Client: The target is MerP, the periplasmic component of a bacterial mercuric transport protein, and the binder is a nanobody of 125 residues. Residues in both chains are numbered sequentially along the sequence shown.
Target sequence: MEKVYKVPRMHCNGCAATVERAARSVPGVRSVQVDLARKEVRVVFEEGAADEEQLKRALEQAGYPVAA
Starting binder sequence: QVQLVESGGGSVQAGGSLRLSCAASGRISDDDPMAWFRQAPGKERENVAVILGGDGRTYYAESVKGRFTISRDNAKNTVYLQMNSLKPEDTAVYYCAANVPLGRTGGTSYYKLYWGQGTQVTVSS

Here is the predicted structure of the unmutated complex.
Amino acid sequence: MEKVYKVPRMHCNGCAATVERAARSVPGVRSVQVDLARKEVRVVFEEGAADEEQLKRALEQAGYPVAA
Amino acid sequence: QVQLVESGGGSVQAGGSLRLSCAASGRISDDDPMAWFRQAPGKERENVAVILGGDGRTYYAESVKGRFTISRDNAKNTVYLQMNSLKPEDTAVYYCAANVPLGRTGGTSYYKLYWGQGTQVTVSS
Repeated sequence: MEKVYKVPRMHCNGCAATVERAARSVPGVRSVQVDLARKEVRVVFEEGAADEEQLKRALEQAGYPVAA
Repeated sequence: QVQLVESGGGSVQAGGSLRLSCAASGRISDDDPMAWFRQAPGKERENVAVILGGDGRTYYAESVKGRFTISRDNAKNTVYLQMNSLKPEDTAVYYCAANVPLGRTGGTSYYKLYWGQGTQVTVSS
């Protein structure tokens, strides 16, 4: 399962690194691609282990809440 | 190429404490997140706690927050789960997991989740 999240506070390479680290902390995450220009993070979840709410919470707790 | 071995499980009365250990070996780094999961009979496996590499930030399931503490000893490549104020609903097989980088291609980072074989925790009332 692939999802793209808007992360409006992500505006620099340091922000992107923090977002990637938070996303990878979610155990079902298979891949992470950060697009700093679009302020998006593309996440692929392992089939049968997807936990989108845990991913959103991890980003929020790292200081980078997901926008609608 | 990553091996995780849990220990420290056992039986304890409600209100008691146990400390689980997970020894990691192989191609694993201080920067790789590690986690504890649990699975009770007939239930789905659930994440209990996560510890990040680097700054050591932790995350907990609401059901264990304030009672369980995850910690890491990087010198020993070992992660611990201190379980206090145990309840019968904490009875489960506890698994250690590590999310390890596979590589980076085209701006995308890839990971694999490795699992231990589990250790039984039984909390009697």
How does the starting design sit?

Consultant: Nothing here is measured: structures and binding effects alike are computed predictions. In the modelled complex, the binder's CDR3 runs beside the target strand Arg30 to Gln33. Binder Ser109 and Tyr111 pair backbone to backbone with target Val32 and Arg30, and both also hydrogen-bond to target Glu20. Binder Asp32, in CDR1, forms a salt bridge with target Arg24, and binder Arg104 forms one with target Glu20. Binder Asn99 hydrogen-bonds to Arg24 through both its backbone and its side chain. Near the target loop at Pro27, binder Phe37 and Leu113 supply greasy contact, while Val50 and Leu52 of CDR2 rest against target Ser25.

Client: The first candidate carries four edits: tyrosine in place of Arg57 in CDR2, and, in CDR3, methionine in place of Asn99, glutamine in place of Tyr110 and glutamate in place of Tyr111. What happens?

Consultant: Predicted affinity falls sharply, and the current lead stays as it is. Arg57 has only fleeting contact with target Gln61 and Ala62, but the other three matter more: Asn99 bonds to Arg24, Tyr110 lies against Ser31, and Tyr111 touches Arg24 and Val32 and bonds to Glu20. The prediction no longer places the binder reliably, so no new contacts can be read. Glutamate at 111 probably suits this spot poorly, since it brings a negative charge towards target Glu20, but the four edits can't be separated.

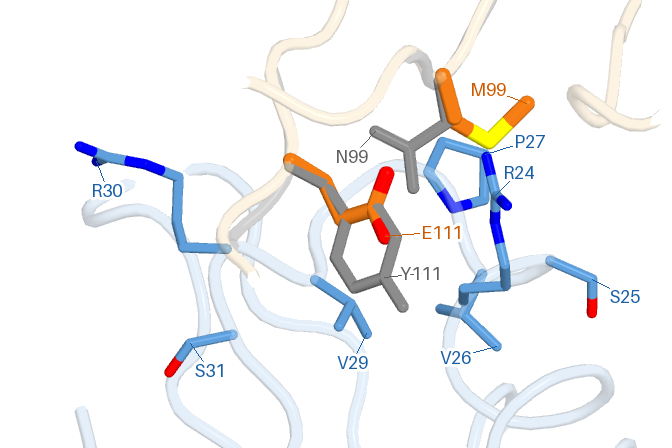
Glutamate in place of Tyr111 and methionine in place of Asn99, laid onto the earlier design's pose near target Arg24, Pro27 and Arg30; old side chains are gray, new ones orange and target residues blue. Dashes in these pictures mark polar contacts in a single prediction; the text counts only contacts that most of the models share.

Client: Next, a single edit in CDR1: lysine in place of Asp32.

Consultant: This edit is predicted to weaken binding. Asp32 holds target Arg24 through a salt bridge, and Lys32 finds no lasting partner on the target. The likely reason is charge: lysine and arginine are both positive. The damage spreads, too. Binder Asn99 loses its hydrogen bonds to Arg24, and Pro101 loses its contact there. New contacts from binder Tyr111 to target Arg30 and from Trp115 to Ala49 don't make up for it.

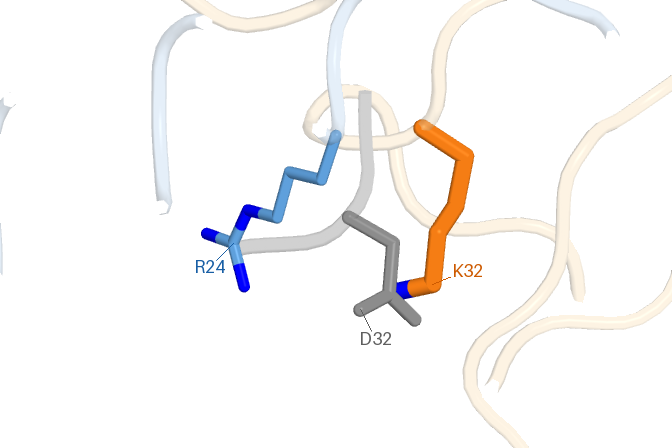
Lysine in place of Asp32, beside target Arg24.

Client: And a candidate with proline in place of Asp55 in CDR2, plus three CDR3 edits: aspartate in place of Asn99, aspartate in place of Gly107 and phenylalanine in place of Ser109?

Consultant: It is expected to hurt binding badly, and the binder's placement becomes unreliable. Asp55 and Gly107 make only passing contact in the current lead, near target Arg21 and near Val32 to Val34. Asn99 and Ser109 do more, the first bonding to Arg24 and the second to Glu20 and the Val32 backbone. Phenylalanine has no polar group in its side chain to replace serine's bond to Glu20, which may be part of the trouble. How the blame divides among the four is unknown.

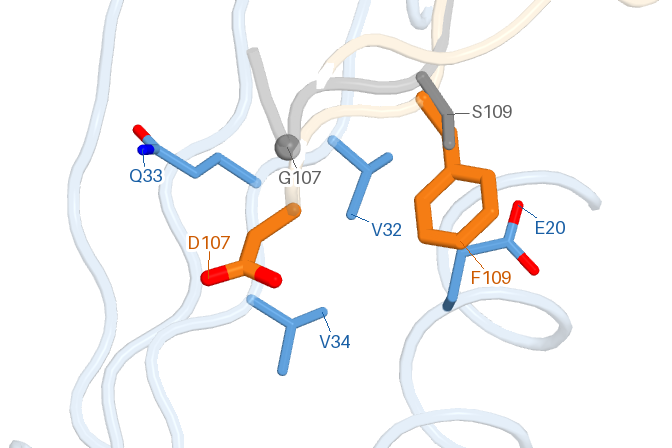
Phenylalanine in place of Ser109 and aspartate in place of Gly107, near target Glu20, Val32 and Gln33.

Client: What about asparagine in place of Tyr111, alone?

Consultant: Predicted affinity falls, and here the effect belongs to one position. Tyr111 sits in the middle of the CDR3 contact, against target Arg24 and Val32, with a hydrogen bond to Glu20 and backbone pairing with Arg30. With Asn111 the pose can't be trusted, so its own contacts stay unknown. Asparagine is polar but small and not aromatic, so it probably can't cover the surface that tyrosine covers.

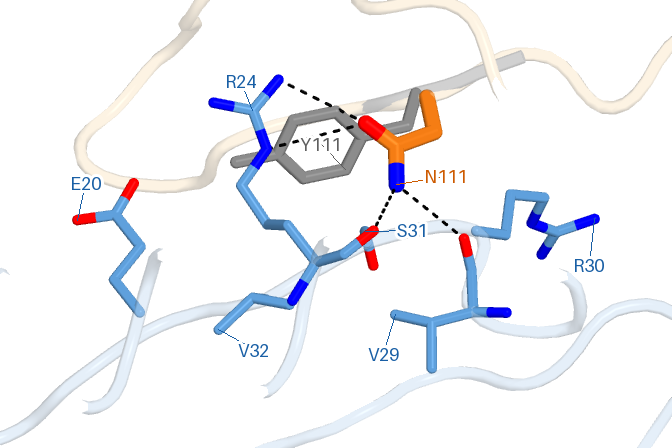
Asparagine in place of Tyr111, among target Glu20, Arg24, Arg30 and Val32.

Client: The next candidate has valine in place of Pro33 in CDR1, and glutamate in place of Gly106, phenylalanine in place of Tyr111 and proline in place of Leu113 in CDR3.

Consultant: Binding is predicted to weaken a great deal, again with no dependable pose. Pro33 rests on target Arg24 and Ser25, Leu113 on Pro27, and Gly106 only brushes Gln33. Phenylalanine keeps the aromatic ring of Tyr111 but lacks the hydroxyl, so the bond to Glu20 would be lost. Whether that loss, or one of the other three edits, drives the drop isn't something the contacts can settle.

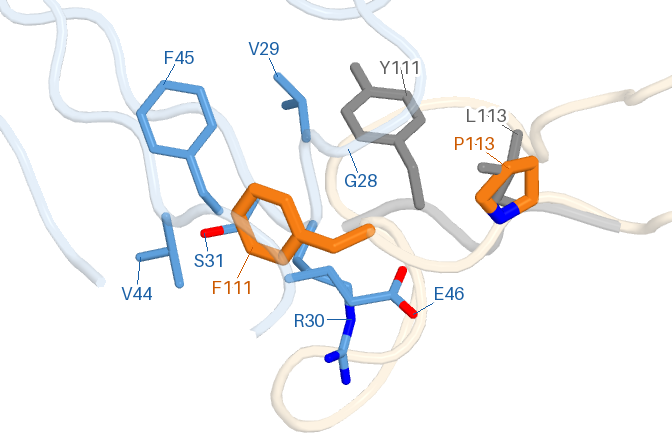
Phenylalanine in place of Tyr111 and proline in place of Leu113, laid onto the earlier design's pose near target Gly28, Arg30 and Glu46.

Client: Then a lone CDR3 edit: valine in place of Thr108.

Consultant: This one is expected to help, and it becomes the current lead. Residue 108 lies against target Gln33 both before and after. Valine is about the size of threonine but lacks its hydroxyl, so a plausible gain is that no polar group is left without a partner in this contact. Binder Tyr111 also picks up contact with target Arg30.

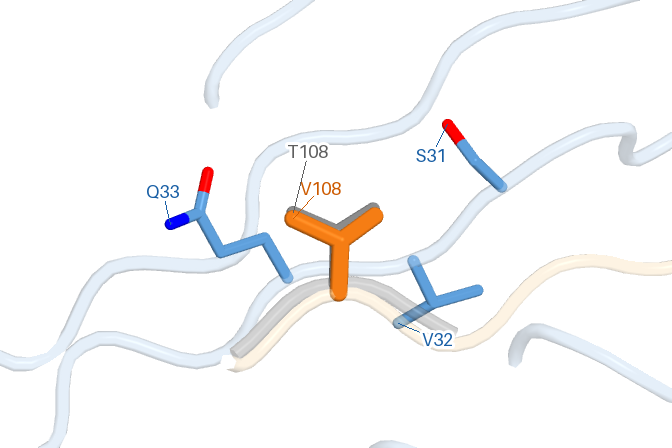
Valine in place of Thr108, beside target Gln33 and its neighbors Ser31 and Val32.

Client: On that lead, try asparagine in place of Asp31 in CDR1, with glutamine in place of Gly107, leucine in place of Tyr111 and arginine in place of Leu113 in CDR3.

Consultant: Predicted affinity drops steeply, and the current lead stands. Tyr111 is the busiest of the four, touching target Arg24, Arg30 and Val32 and bonding to Glu20. Asp31, Gly107 and Leu113 have only light contact in this lead, Leu113 with Gly28, Glu46 and Ala49. Leucine is greasy but has neither ring nor hydroxyl, which may cost contact at 111. With no reliable pose, the edits' shares stay open.

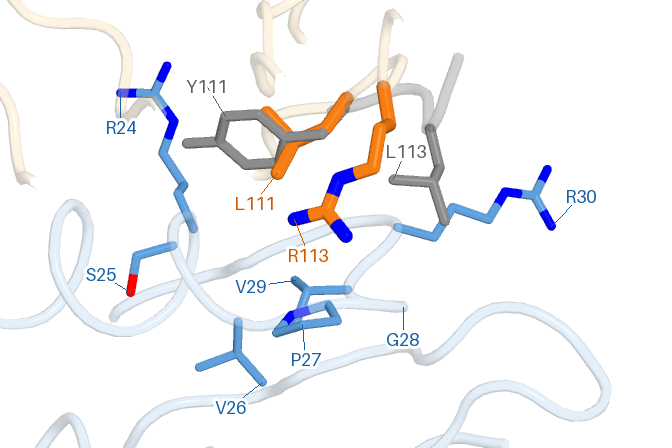
Leucine in place of Tyr111 and arginine in place of Leu113, near target Arg24, Pro27 and Arg30.

Client: Now two CDR3 edits together: phenylalanine in place of Asn99 and alanine in place of Tyr111.

Consultant: The pair is predicted to weaken binding severely. Asn99 currently reaches the backbones of target Arg24 and Val29 with its side chain, and its own backbone bonds to Arg24 as well. Phenylalanine can't form such side-chain hydrogen bonds, and alanine leaves little of Tyr111's contact surface. Both losses are plausible causes, but the placement is again unreliable and neither edit is tested alone.

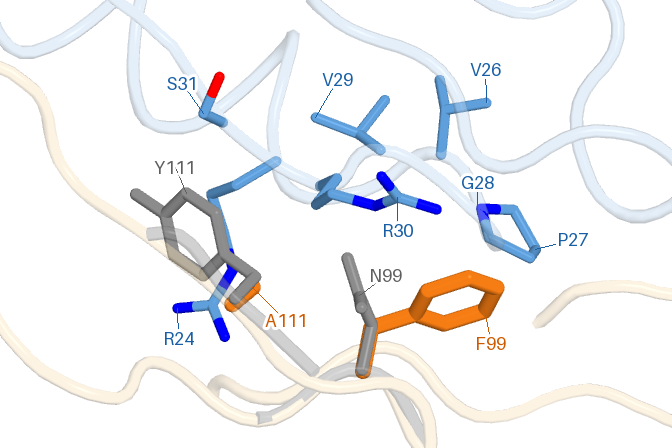
Phenylalanine in place of Asn99 and alanine in place of Tyr111, laid onto the earlier design's pose near target Arg24, Val29 and Arg30.

Client: Another pair: serine in place of Arg57 in CDR2 and glutamine in place of Asn99 in CDR3.

Consultant: Predicted affinity rises by a large margin, and this candidate becomes the current lead. The Gln99 side chain hydrogen-bonds to the backbones of target Arg24, Val26, Gly28 and Val29, and also lies against Pro27. Glutamine has the same polar group as asparagine on a longer side chain, which probably lets it reach more of this loop. Ser57 has no lasting contact, and Arg57 had little. The contacts therefore point to Gln99, though the two edits aren't separated.

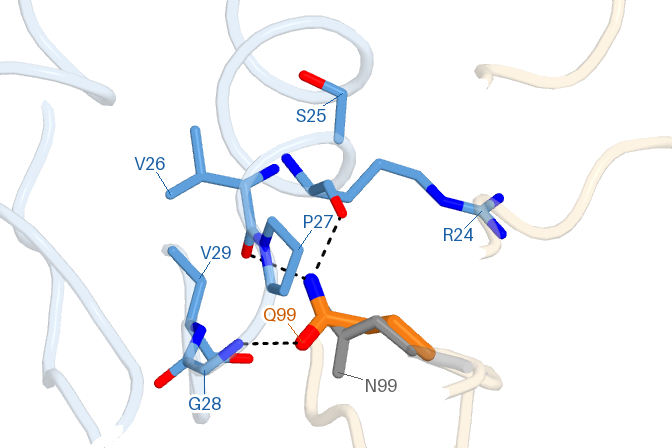
Glutamine in place of Asn99, among target Arg24, Val26, Pro27, Gly28 and Val29.

Client: What does glycine in place of Asp55 in CDR2 do on its own?

Consultant: It is expected to leave binding about where it was, so the current lead doesn't change. Neither Asp55 nor Gly55 keeps any steady contact with the target. A side chain that touches nothing has little to lose, which fits the flat result.

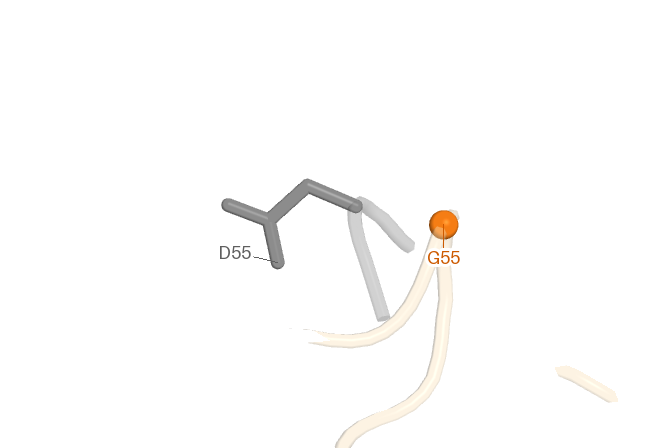
Glycine in place of Asp55, with the old binder laid onto the new pose and no target residue close enough to be drawn.

Client: And glutamine in place of Asp31 in CDR1, together with threonine in place of Gly107, histidine in place of Ser109 and asparagine in place of Tyr110 in CDR3?

Consultant: The set is predicted to weaken binding, though the pose stays readable. Thr107 gains a hydrogen bond to target Gln33. His109 keeps the backbone pairing with Val32 but merely rests on Glu20, where Ser109 bonded to it. Asn110 touches Ser31 more lightly than Tyr110 did, and Gln31 makes no steady contact. Two salt bridges also vanish, binder Asp32 to target Arg24 and binder Arg104 to target Glu20. Losing those charge pairs likely outweighs the one new bond, but which edit causes it is unclear.

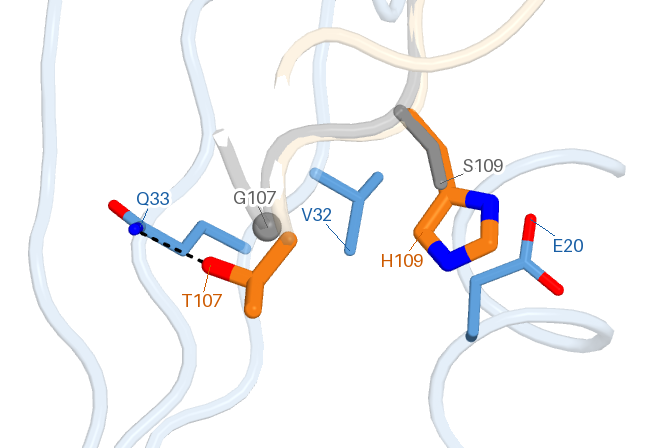
Histidine in place of Ser109 and threonine in place of Gly107, near target Glu20, Val32 and Gln33.

Client: Tyrosine in place of Thr105 in CDR3, alone?

Consultant: No real change in predicted affinity, and the current lead stays. Residue 105 has no steady contact with the target as threonine or as tyrosine. This part of CDR3 seems to point away from the target, so even a large side chain makes little difference.

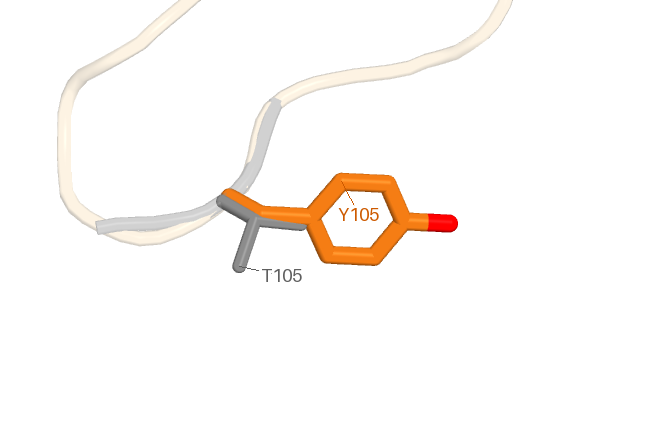
Tyrosine in place of Thr105, with no target residue close enough to be drawn.

Client: Next come three neighboring CDR2 edits, tyrosine in place of Leu52, leucine in place of Gly53 and serine in place of Gly54, plus proline in place of Leu113 in CDR3.

Consultant: This combination is expected to hurt binding badly. Leu52 sits on target Ser25 and Leu113 on Pro27, while the two glycines only graze Arg21. Tyrosine is much bulkier than leucine, so crowding against Ser25 is one possible cause. No trustworthy pose comes back, and the CDR2 edits can't be told apart from the one at 113.

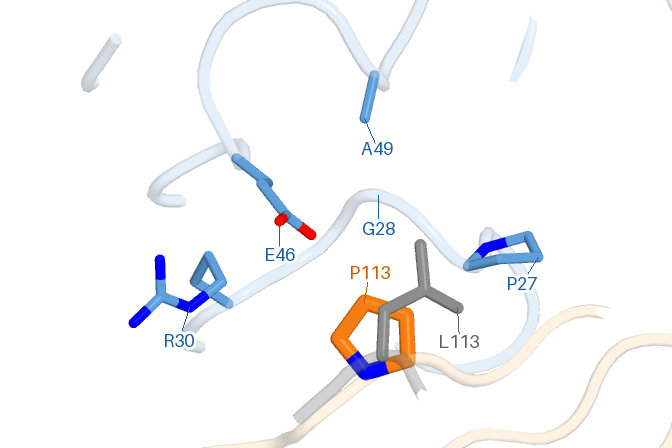
Proline in place of Leu113, near target Pro27, Glu46 and Ala49.

Client: Another set of four: in CDR2, valine in place of Leu52, glycine in place of Asp55 and aspartate in place of Tyr59; in CDR3, tyrosine in place of Thr105.

Consultant: Together they are predicted to strengthen binding, and this candidate becomes the current lead. Val52 keeps the contact with target Ser25. Asp59 gives up Tyr59's contact with target Gln54 and forms a salt bridge with Arg57 of the target, a natural match of opposite charges. Binder Leu113 also gains contact with target Glu46. Gly55 and Tyr105 each had no effect alone on the same lead, so the gain more likely comes from Val52, Asp59 or both.

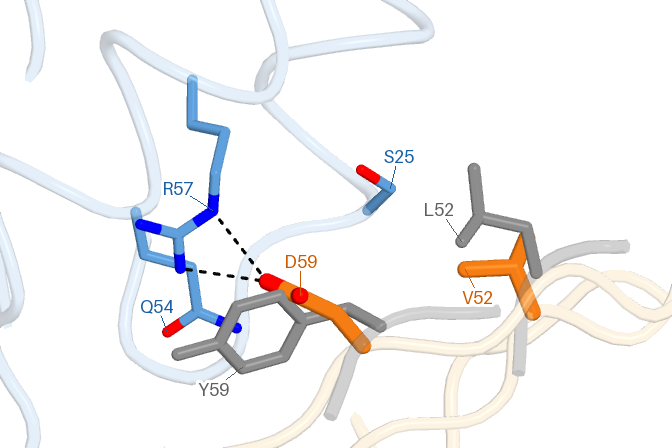
Aspartate in place of Tyr59 and valine in place of Leu52, near target Ser25, Gln54 and Arg57.

Client: From there, valine in place of Asp31 and lysine in place of Pro33 in CDR1, asparagine in place of Asp59 in CDR2, and serine in place of Leu113 in CDR3?

Consultant: Predicted affinity falls heavily, and the pose is lost. Pro33 rests on target Ser25, Asp59 pairs with Arg57, Leu113 covers Pro27 and Glu46, and Asp31 only skims Arg24. Asparagine is neutral, so it can't keep the salt bridge to Arg57. That may contribute, but three other edits change at once.

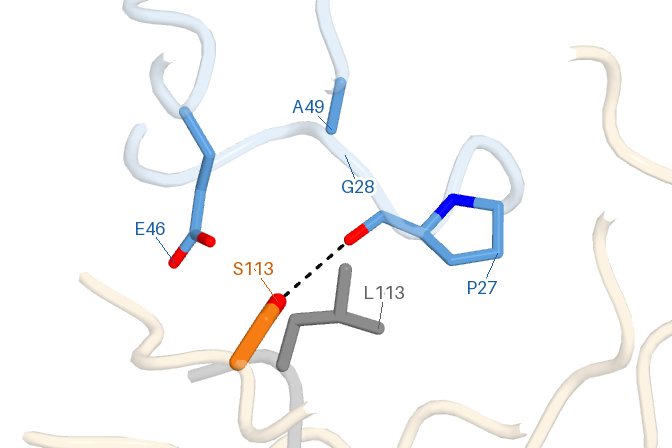
Serine in place of Leu113, near target Pro27, Gly28, Glu46 and Ala49.

Client: Now tyrosine in place of Asp31 in CDR1, with tryptophan in place of Gln99, histidine in place of Gly107 and serine in place of Val108 in CDR3.

Consultant: Binding is predicted to weaken drastically. Gln99 is the main side chain at stake, with its four bonds to the target loop and its contact with Pro27. Val108 covers Gln33, and residues 31 and 107 have only slight contact. Tryptophan is large and mostly greasy, so it probably can't replace glutamine's set of hydrogen bonds. The unreliable pose leaves the other edits' shares unknown.

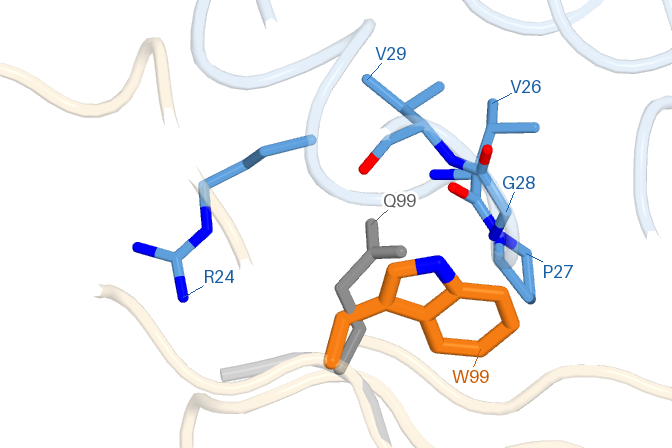
Tryptophan in place of Gln99, laid onto the earlier design's pose near target Arg24, Pro27 and Gly28.

Client: And serine in place of Asp59 in CDR2, with tyrosine in place of Gln99, serine in place of Gly107 and methionine in place of Leu113 in CDR3?

Consultant: The candidate is expected to lose much of its binding. Serine carries no charge to pair with target Arg57, and the loop bonds made by Gln99 are put at risk. Methionine is still greasy, so loss of that character at 113 doesn't explain the drop. Nor does Gly107, which only brushes Val32 and Gln33. Without a dependable pose, the cause stays open.

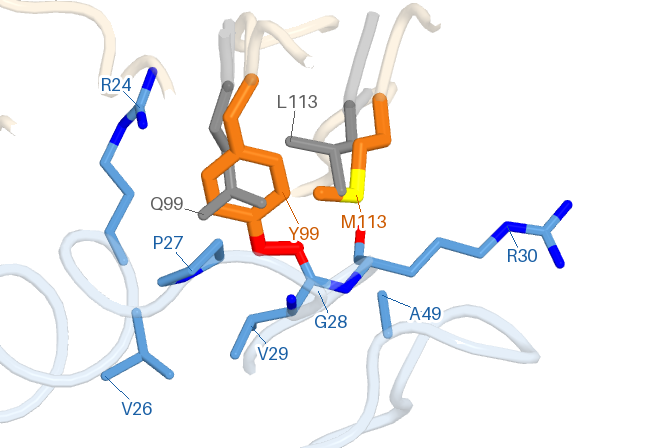
Tyrosine in place of Gln99 and methionine in place of Leu113, near target Arg24, Pro27, Val29 and Ala49.

Client: Four CDR3 edits: glycine in place of Pro101, glutamine in place of Gly107, glycine in place of Ser109 and lysine in place of Tyr111.

Consultant: They are predicted to weaken binding severely. In the current lead, Ser109 bonds to target Glu20 and pairs with Val32, while Tyr111 covers Arg24 and Val32 and pairs with Arg30. Lysine brings a positive charge close to those two arginines, a likely source of repulsion. Pro101 and Gly107 have little contact to lose. No edit can be singled out, and the placement is unreliable.

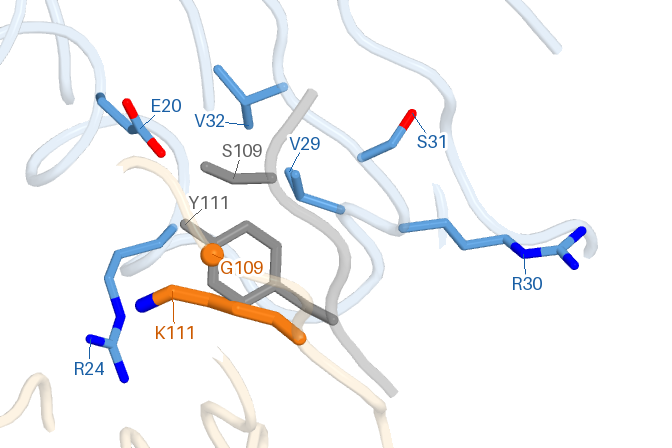
Lysine in place of Tyr111 and glycine in place of Ser109, laid onto the earlier design's pose near target Glu20, Arg24 and Arg30.

Client: Finally for position 113, aspartate in place of Leu113, with nothing else changed.

Consultant: Predicted affinity falls sharply from this one edit, and the current lead stays. Leu113 rests on target Pro27 and Glu46. Aspartate swaps a greasy side chain for a negative one, which probably suits neither the proline nor the like-charged glutamate. The pose is no longer reliable, so its actual contacts can't be described.

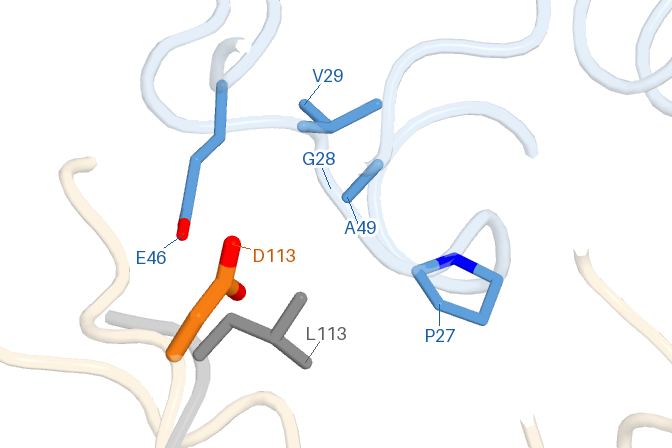
Aspartate in place of Leu113, laid onto the earlier design's pose near target Pro27, Glu46 and Ala49.

Client: Which design comes out best overall?

Consultant: The current lead does, and its predicted affinity is far above the starting design's. It carries Val52, Gly55, Ser57, Asp59, Gln99, Tyr105 and Val108.
Final binder sequence: QVQLVESGGGSVQAGGSLRLSCAASGRISDDDPMAWFRQAPGKERENVAVIVGGGGSTDYAESVKGRFTISRDNAKNTVYLQMNSLKPEDTAVYYCAAQVPLGRYGGVSYYKLYWGQGTQVTVSS

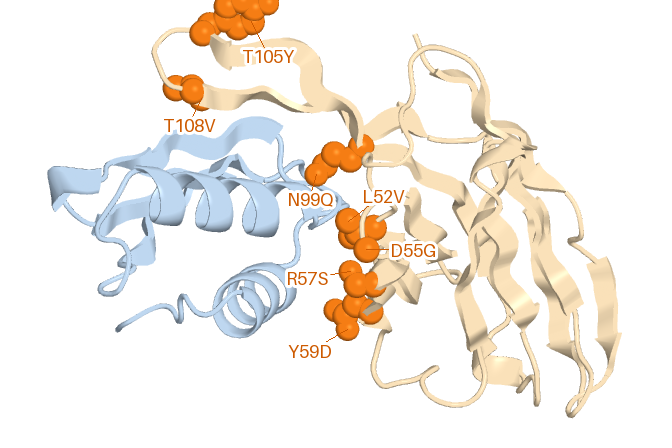
The whole final complex, with the target in pale blue, the binder in pale orange and the side chains that differ from the start as orange spheres.

Client: So what does this target want from a binder?

Consultant: The predictions favor four things.

First, a polar side chain with reach at 99, facing the target loop from Arg24 to Val29. Glutamine does best there, though it arrives with Ser57. Methionine, aspartate, phenylalanine, tryptophan and tyrosine all appear in losing candidates, always beside other edits.

Second, tyrosine at 111, against target Arg24 and Val32. Asparagine alone weakens predicted binding, and every other replacement sits in a losing combination. Next to it, valine at 108 is favored over threonine against Gln33, and serine at 109 is worth keeping for Glu20.

Third, a greasy residue at 113, over Pro27 and Glu46. Aspartate alone is predicted to be very harmful. Leucine is the safe choice, since proline, arginine, serine and methionine appear only in losing sets.

Fourth, charges that match. Aspartate at 32 faces target Arg24, and lysine there is predicted to hurt. Arginine at 104 faces Glu20. Aspartate at 59 faces Arg57, with good but not isolated support.

Positions 55 and 105 look free to vary, at least to glycine and tyrosine. Position 107 deserves caution, because every candidate that replaces its glycine loses, though never by that edit alone. Above all, avoid putting a charge beside its like, or trading away the contacts at 99, 111 and 113.